Biochemist: A tryptophan sits in a loop of our target, an FCD domain protein, with other hydrophobic side chains on the neighboring loops and helices. Facing them is a 69-residue minibinder.

The target sequence is MIELSAHPKPNPDIAKPMVREDLEVATAIMTYAIRKNLAGFHFSGIRIPAIIQAWVPGNDLPDVESFATEVAIFQEHLHERIVALAHNQRMVREIWSLNAKTRRFRECELRKPEAARDVLDKMAALVNALFNRNEELCSTILFQCTERHFGLLVEIASAETPTKGPRTRSHVVPRHGAHIKRR

The starting binder is SNDFAFQILYILTQASKGVYKESFEALQALNRKGLSSKDYKMQLKVLYEAAKRPDPEMAEIIKREIERQ

Modelled complex:
């Protein structure tokens, strides 16, 4: 039997608004779950790949071909564990779907060295905030991750899809107007 | 403050598999590398609770380390 994909909108063009919306929903669900039950958070059973286990802030990024995929998968495991705090199976199923729909974008992000370094720094900060049960810091970090993702979407769209038709639309954001430069 | 986040995470995953002695030793090593006193004591308590029923002898050793903090 050939199934149609159940994914609402598998979209190879990662600059489309659907990826932005998916990332916003994921952040909202995780923020809600943390507000609801951060005291119950635990790391038992999380798999941590060796390349993440060995990384410390300030070090060079690992030079391995599987880096982007391994980090993207670890992000998904962390997202799932956070959303589990809500004790709401619908939210857990939603985060599974959002992880799958954003995987390709998150892997592209992790192939850019400055973005990958920021992703790792933010994940380390989030893990530490979860250890310390610091709800406000967890929320701040999750929001900062989302802001960075949006800036990168603009950069990727500017660099990767010069199709014949769209160039008459003059992009509002040259590659130097991205969120990253705003600091 | 975030320097050891992934190393602590790894230690906790080892403890969840029942590797309590090695987890305790790894946590002590992080303490010698500069893990804050607050974080060290917090992680010792987590490890104590994990070991308390399955490995009471190791749990008692961890408890004494907590009391020294």

How do they meet?

Structural biologist: Every structure and every effect on binding here comes from a model's predictions, with no assay behind it. The binder's first helix makes most of the interface. Its F6 lies against that tryptophan, W55, and the target's I52, M123 and A124. Further along, the binder's I8 and L12 meet target F131. Each round is compared with the reference, the best design up to that point.

Biochemist: What does A5V/Y10L/M42L do to the binder?

Structural biologist: The predicted effect is negative. In the reference, A5 rests on target A124 and V127, Y10 on I48 and Q53, and M42 on N132. The variant cannot be placed with confidence, so its contacts are unknown. Branched valine may crowd a spot suited to alanine, but any of the edits could be responsible. We keep the starting design.

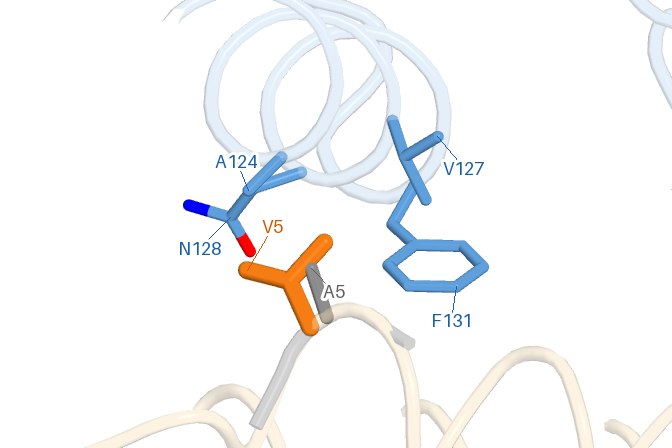
A5V overlaid on the reference pose near target A124, V127, N128 and F131, with the old side chain gray, the new one orange and target residues blue. Only one of the repeated predictions is pictured each time, with dashes for its possible hydrogen bonds; the text follows the consensus of the predictions, so the two can differ.

Biochemist: And Q43N, in the binder's third helix?

Structural biologist: It is computed to be about neutral. Q43 only grazes target F131, and the shorter asparagine makes no lasting contact with the target, so there was probably little to lose. The reference stands.

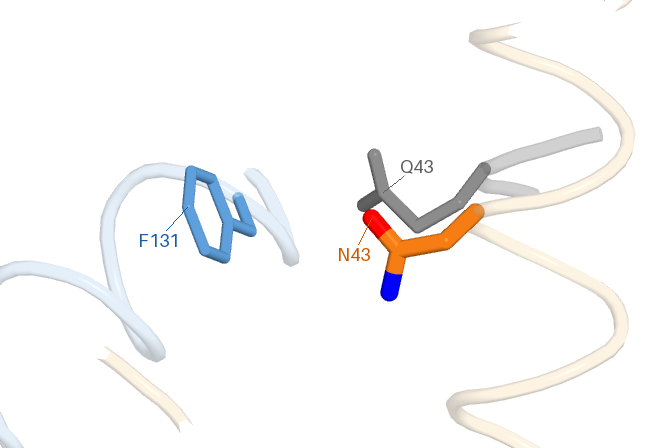
Q43N beside target F131.

Biochemist: How does L9A fare?

Structural biologist: The predicted effect is positive, and this becomes the reference. L9 lay against target F43, I48 and F74, whereas A9 touches F43 and F131. Meanwhile the binder's F6 reaches F74, and its T13 gains a hydrogen bond to the backbone of target F43. I infer that the smaller side chain lets the helix settle more snugly. A large hydrophobic residue can make contacts of its own while denying its neighbors theirs.

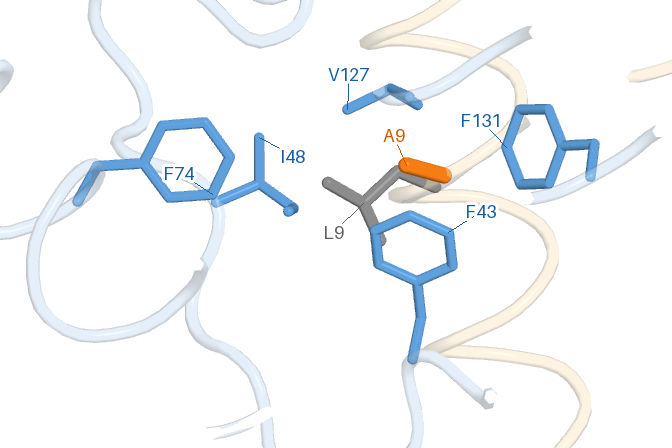
L9A among target F43, I48, F74, V127 and F131.

Biochemist: What about D3N/A5Q?

Structural biologist: That pair is computed to be strongly unfavorable, and we discard it. D3, in the binder's opening loop, just brushed target W55, V56 and P57, while A5 sat on A124 and V127. No reliable pose emerges for the variant. A long, polar glutamine seems a poor match for those small hydrophobic partners, though its effect cannot be separated from the loss of charge at position 3.

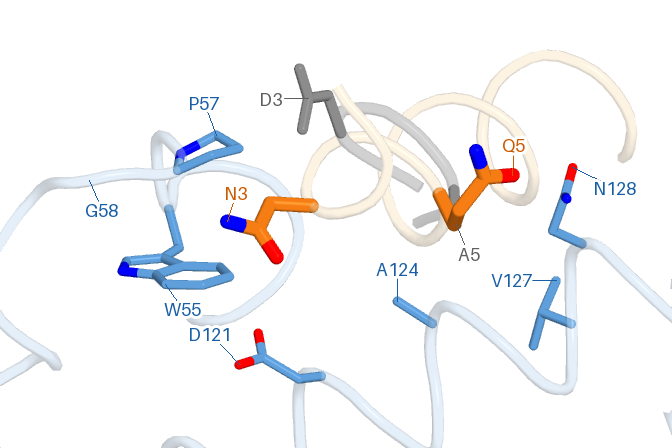
D3N/A5Q with target W55, P57, A124, V127 and N128 among the residues drawn.

Biochemist: Where does N2A/Y10H take us?

Structural biologist: To a new reference, since the predicted effect is positive. N2 touched target A124 and A125 and hydrogen-bonded to N128. A2 gives up that bond but rests against A124 and N128. H10 keeps the tyrosine's contacts with target I48 and Q53 and adds a hydrogen bond to Q53, and the binder's A9 now reaches I48 too. Histidine offers a compact ring with polar nitrogens, which plausibly suits a spot that is part hydrophobic and part polar. Still, the credit belongs to the pair.

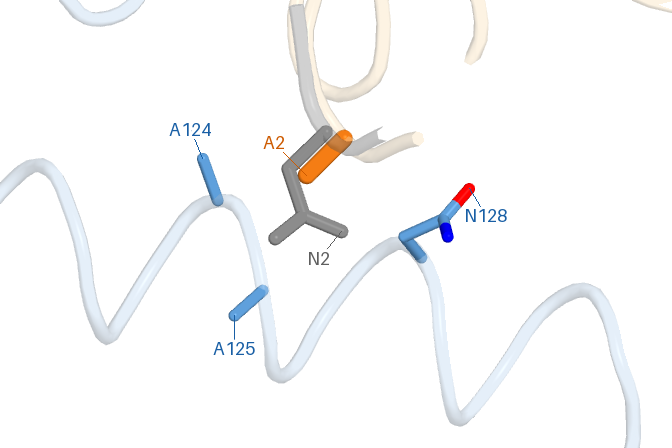
N2A beside target A124, A125 and N128.

Biochemist: What happens with I8L?

Structural biologist: The predicted effect is strongly negative, so I8 stays. Both side chains lie against target F131 in the model, and the contacts do not explain the drop. The two are isomers that branch at different carbons, so exact shape may matter here.

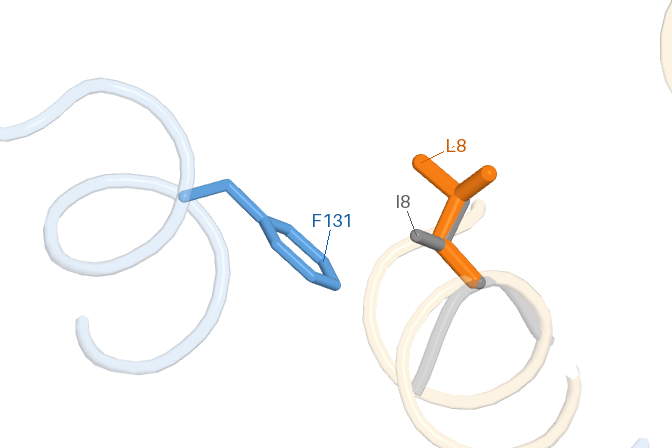
I8L next to target F131.

Biochemist: And F6N/S16P, both in the first helix?

Structural biologist: Together they are computed to be very unfavorable. The binder's F6 was nestled among target I52, Q53, W55, F74, L120, M123 and A124, and S16 touched S44. The variant's placement is uncertain. Asparagine would put a small polar group in a largely hydrophobic pocket, and proline lacks the backbone NH that helices use for hydrogen bonding. Either could do harm, and neither is kept.

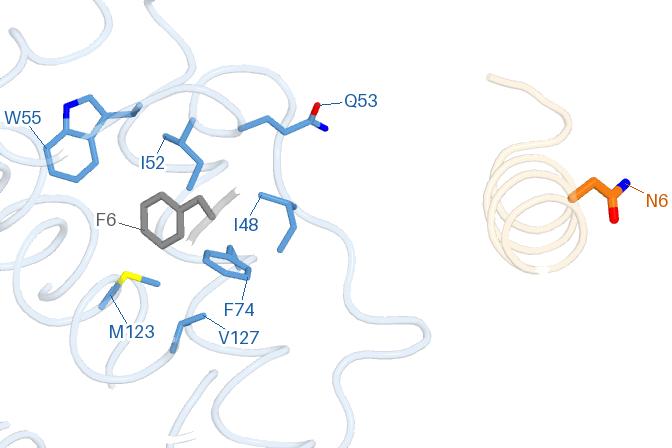
F6N overlaid on the reference pose, with target I52, W55, F74 and M123 among the residues drawn.

Biochemist: What comes of D3F?

Structural biologist: This edit is computed to be favorable and joins the reference. By now D3 touches target V56, and F3 covers both V56 and P57. Valine and proline present nonpolar surfaces, which likely suit an aromatic ring better than a carboxylate. Elsewhere, the binder's M42 picks up a contact with target F131.

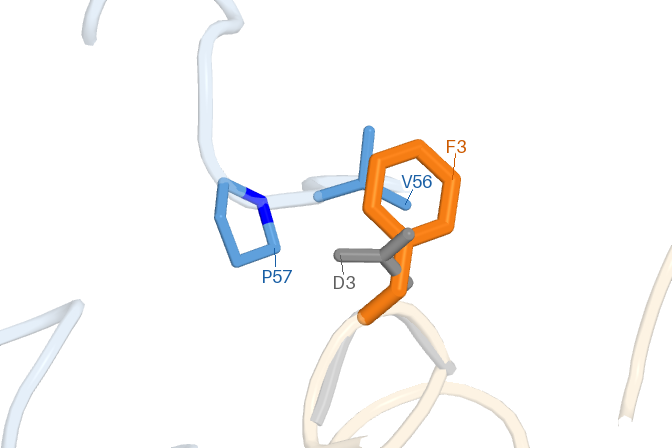
D3F beside target V56 and P57.

Biochemist: How about T13S/Q43Y/R53K?

Structural biologist: The predicted effect is positive, and all three carry forward. The binder's Y43 rests against target F131, which glutamine only skimmed, while M42 loses its contact there. T13 hydrogen-bonded to the backbone of target F43 and I46, and S13 retains just the bond to I46. Neither arginine nor lysine at binder position 53 holds on to the target. The meeting of aromatic side chains is a tempting explanation, but no variant isolates it.

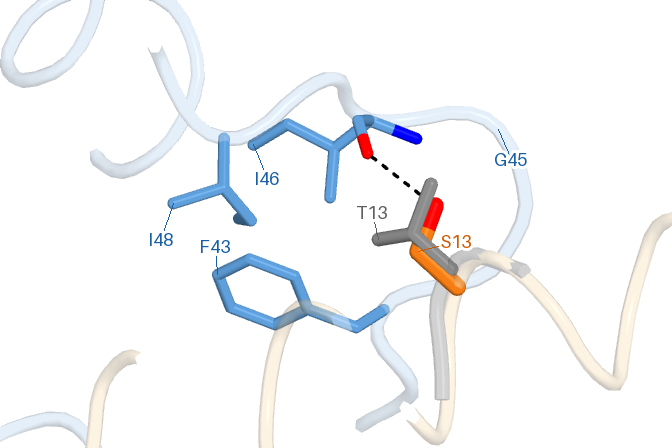
T13S near target F43, G45, I46 and I48.

Biochemist: What does Q28K do in the second helix?

Structural biologist: It is computed to be unfavorable, so we retain Q28. Neither residue has a steady contact with the target, and the interface offers no explanation. The added positive charge might act within the binder itself, but that is a guess.

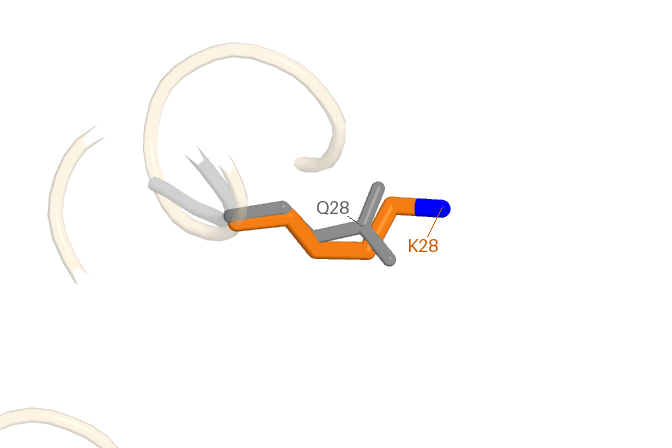
Q28K, with no target residue close enough to be drawn.

Biochemist: And F6Q?

Structural biologist: Here the predicted effect is strongly negative. F6 fills the space lined by target I52, W55, L120, M123 and A124, and with glutamine the model finds no convincing arrangement of the complex. This edit comes alone, so the loss traces to position 6. A flexible amide presumably cannot replace a flat hydrophobic ring in that pocket. F6 remains.

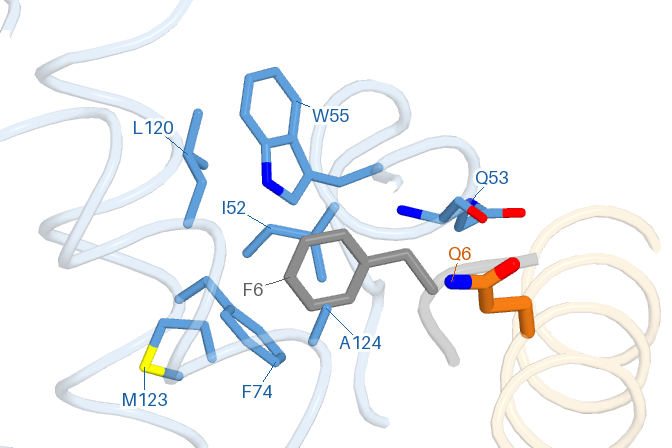
F6Q among target I52, Q53, W55, F74, L120, M123 and A124.

Biochemist: What is the result for F6Y/H10F?

Structural biologist: It is computed to be highly unfavorable, leaving the reference as it is. The binder had F6 in its pocket and H10 on target I48 and Q53, and now it has no dependable pose. Tyrosine could force a hydroxyl into hydrophobic surroundings, while phenylalanine cannot form histidine's side-chain hydrogen bond to Q53. We cannot divide the blame, but keeping both positions aromatic is not enough.

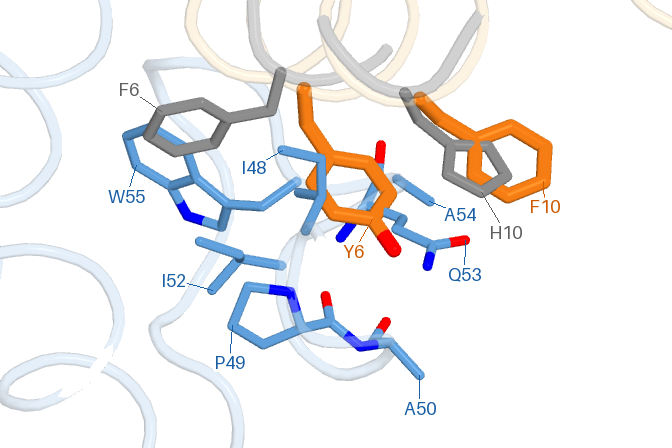
F6Y/H10F overlaid on the reference pose, with target I48, I52, Q53 and W55 among the residues drawn.

Biochemist: How does A5M turn out?

Structural biologist: The predicted effect is large and negative, and A5 is kept. M5 preserves alanine's contacts with target A124 and V127 and extends to N128. The binder's F4 also gains V56, and its M42 regains F131. However, binder I8 and A9 both lose F131. I suspect the longer side chain shifts the helix out of its seat. That would fit the valine and glutamine variants too, although they carried other edits.

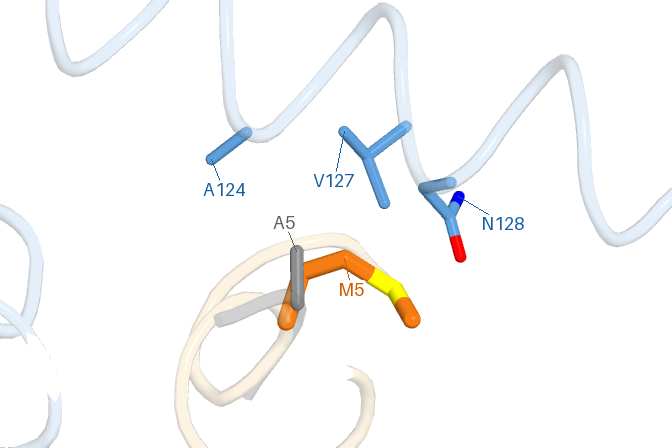
A5M beside target A124, V127 and N128.

Biochemist: What about F24Y?

Structural biologist: The predicted effect is essentially neutral. This position in the binder's second helix makes no persistent target contact with either ring, so the extra hydroxyl seems to matter little. The reference keeps F24.

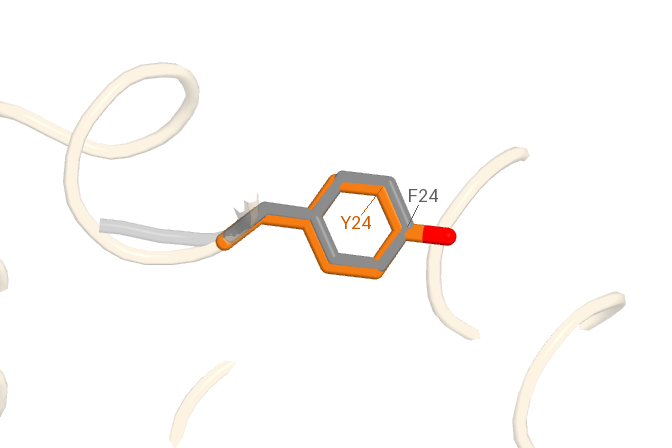
F24Y, with no target residue near enough to be shown.

Biochemist: And H10Y/N31Q?

Structural biologist: The combination is computed to be strongly unfavorable and is dropped. Y10 still lies against target I48 and Q53, but histidine's hydrogen bond to Q53 is gone. Binder position 31, in the second helix, has no steady target contact before or after. The result fits a useful role for that bond, though N31Q could contribute, since Q28K was predicted to hurt without engaging the target.

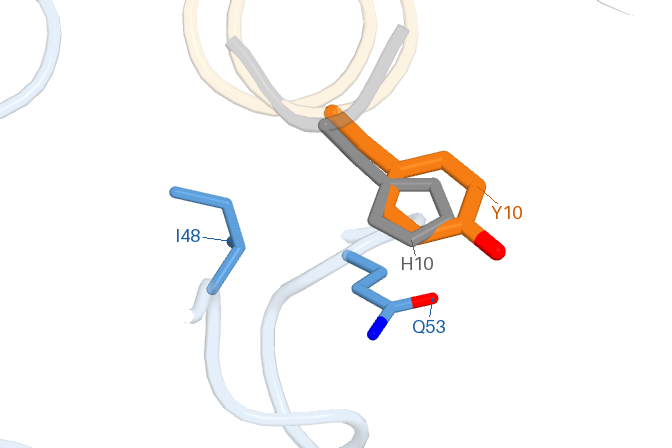
H10Y beside target I48 and Q53.

Biochemist: Which design comes out best overall?

Structural biologist: The one carrying N2A/D3F/L9A/Y10H/T13S/Q43Y/R53K. It is computed to be far more favorable than the start, and its interface is predicted with confidence.

Its sequence is SAFFAFQIAHILSQASKGVYKESFEALQALNRKGLSSKDYKMYLKVLYEAAKKPDPEMAEIIKREIERQ

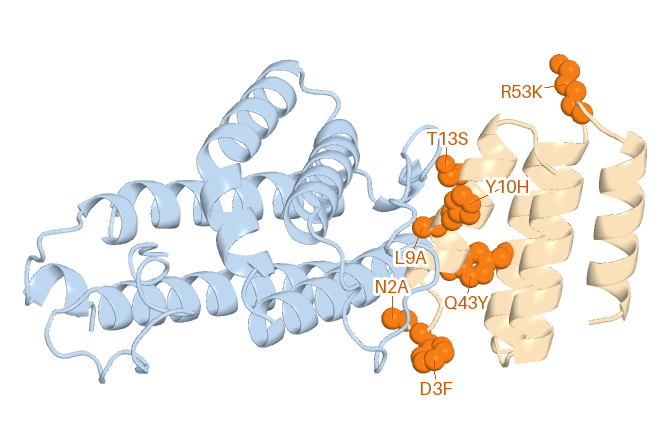
The whole final complex, with the target pale blue, the binder pale orange and side chains that differ from the start as orange spheres.

Biochemist: So what does this target want from a binder?

Structural biologist: The predictions favor a closely seated helix with phenylalanine at binder position 6, in the hydrophobic pocket by target W55 and M123. They favor small side chains around it, with A5 against target A124 and V127, and A9 against F43, I48 and F131. In the opening loop, an aromatic residue at binder position 3 suits target V56 and P57. Target F131 is met by the binder's I8, L12 and Y43, with isoleucine preferred to leucine at position 8.

Polar contacts complete the modelled interface: the binder's H10 hydrogen-bonds to target Q53, S13 to the backbone of I46, and S16 to S44. The support for H10, S13, Y43 and A2 comes only from combined edits, and L12 was never varied.

The predictions argue against bulk at binder positions 5 and 9, polar replacements for F6, and lysine at position 28. More tentatively, they disfavor rings at position 10 that give up the hydrogen bond to target Q53.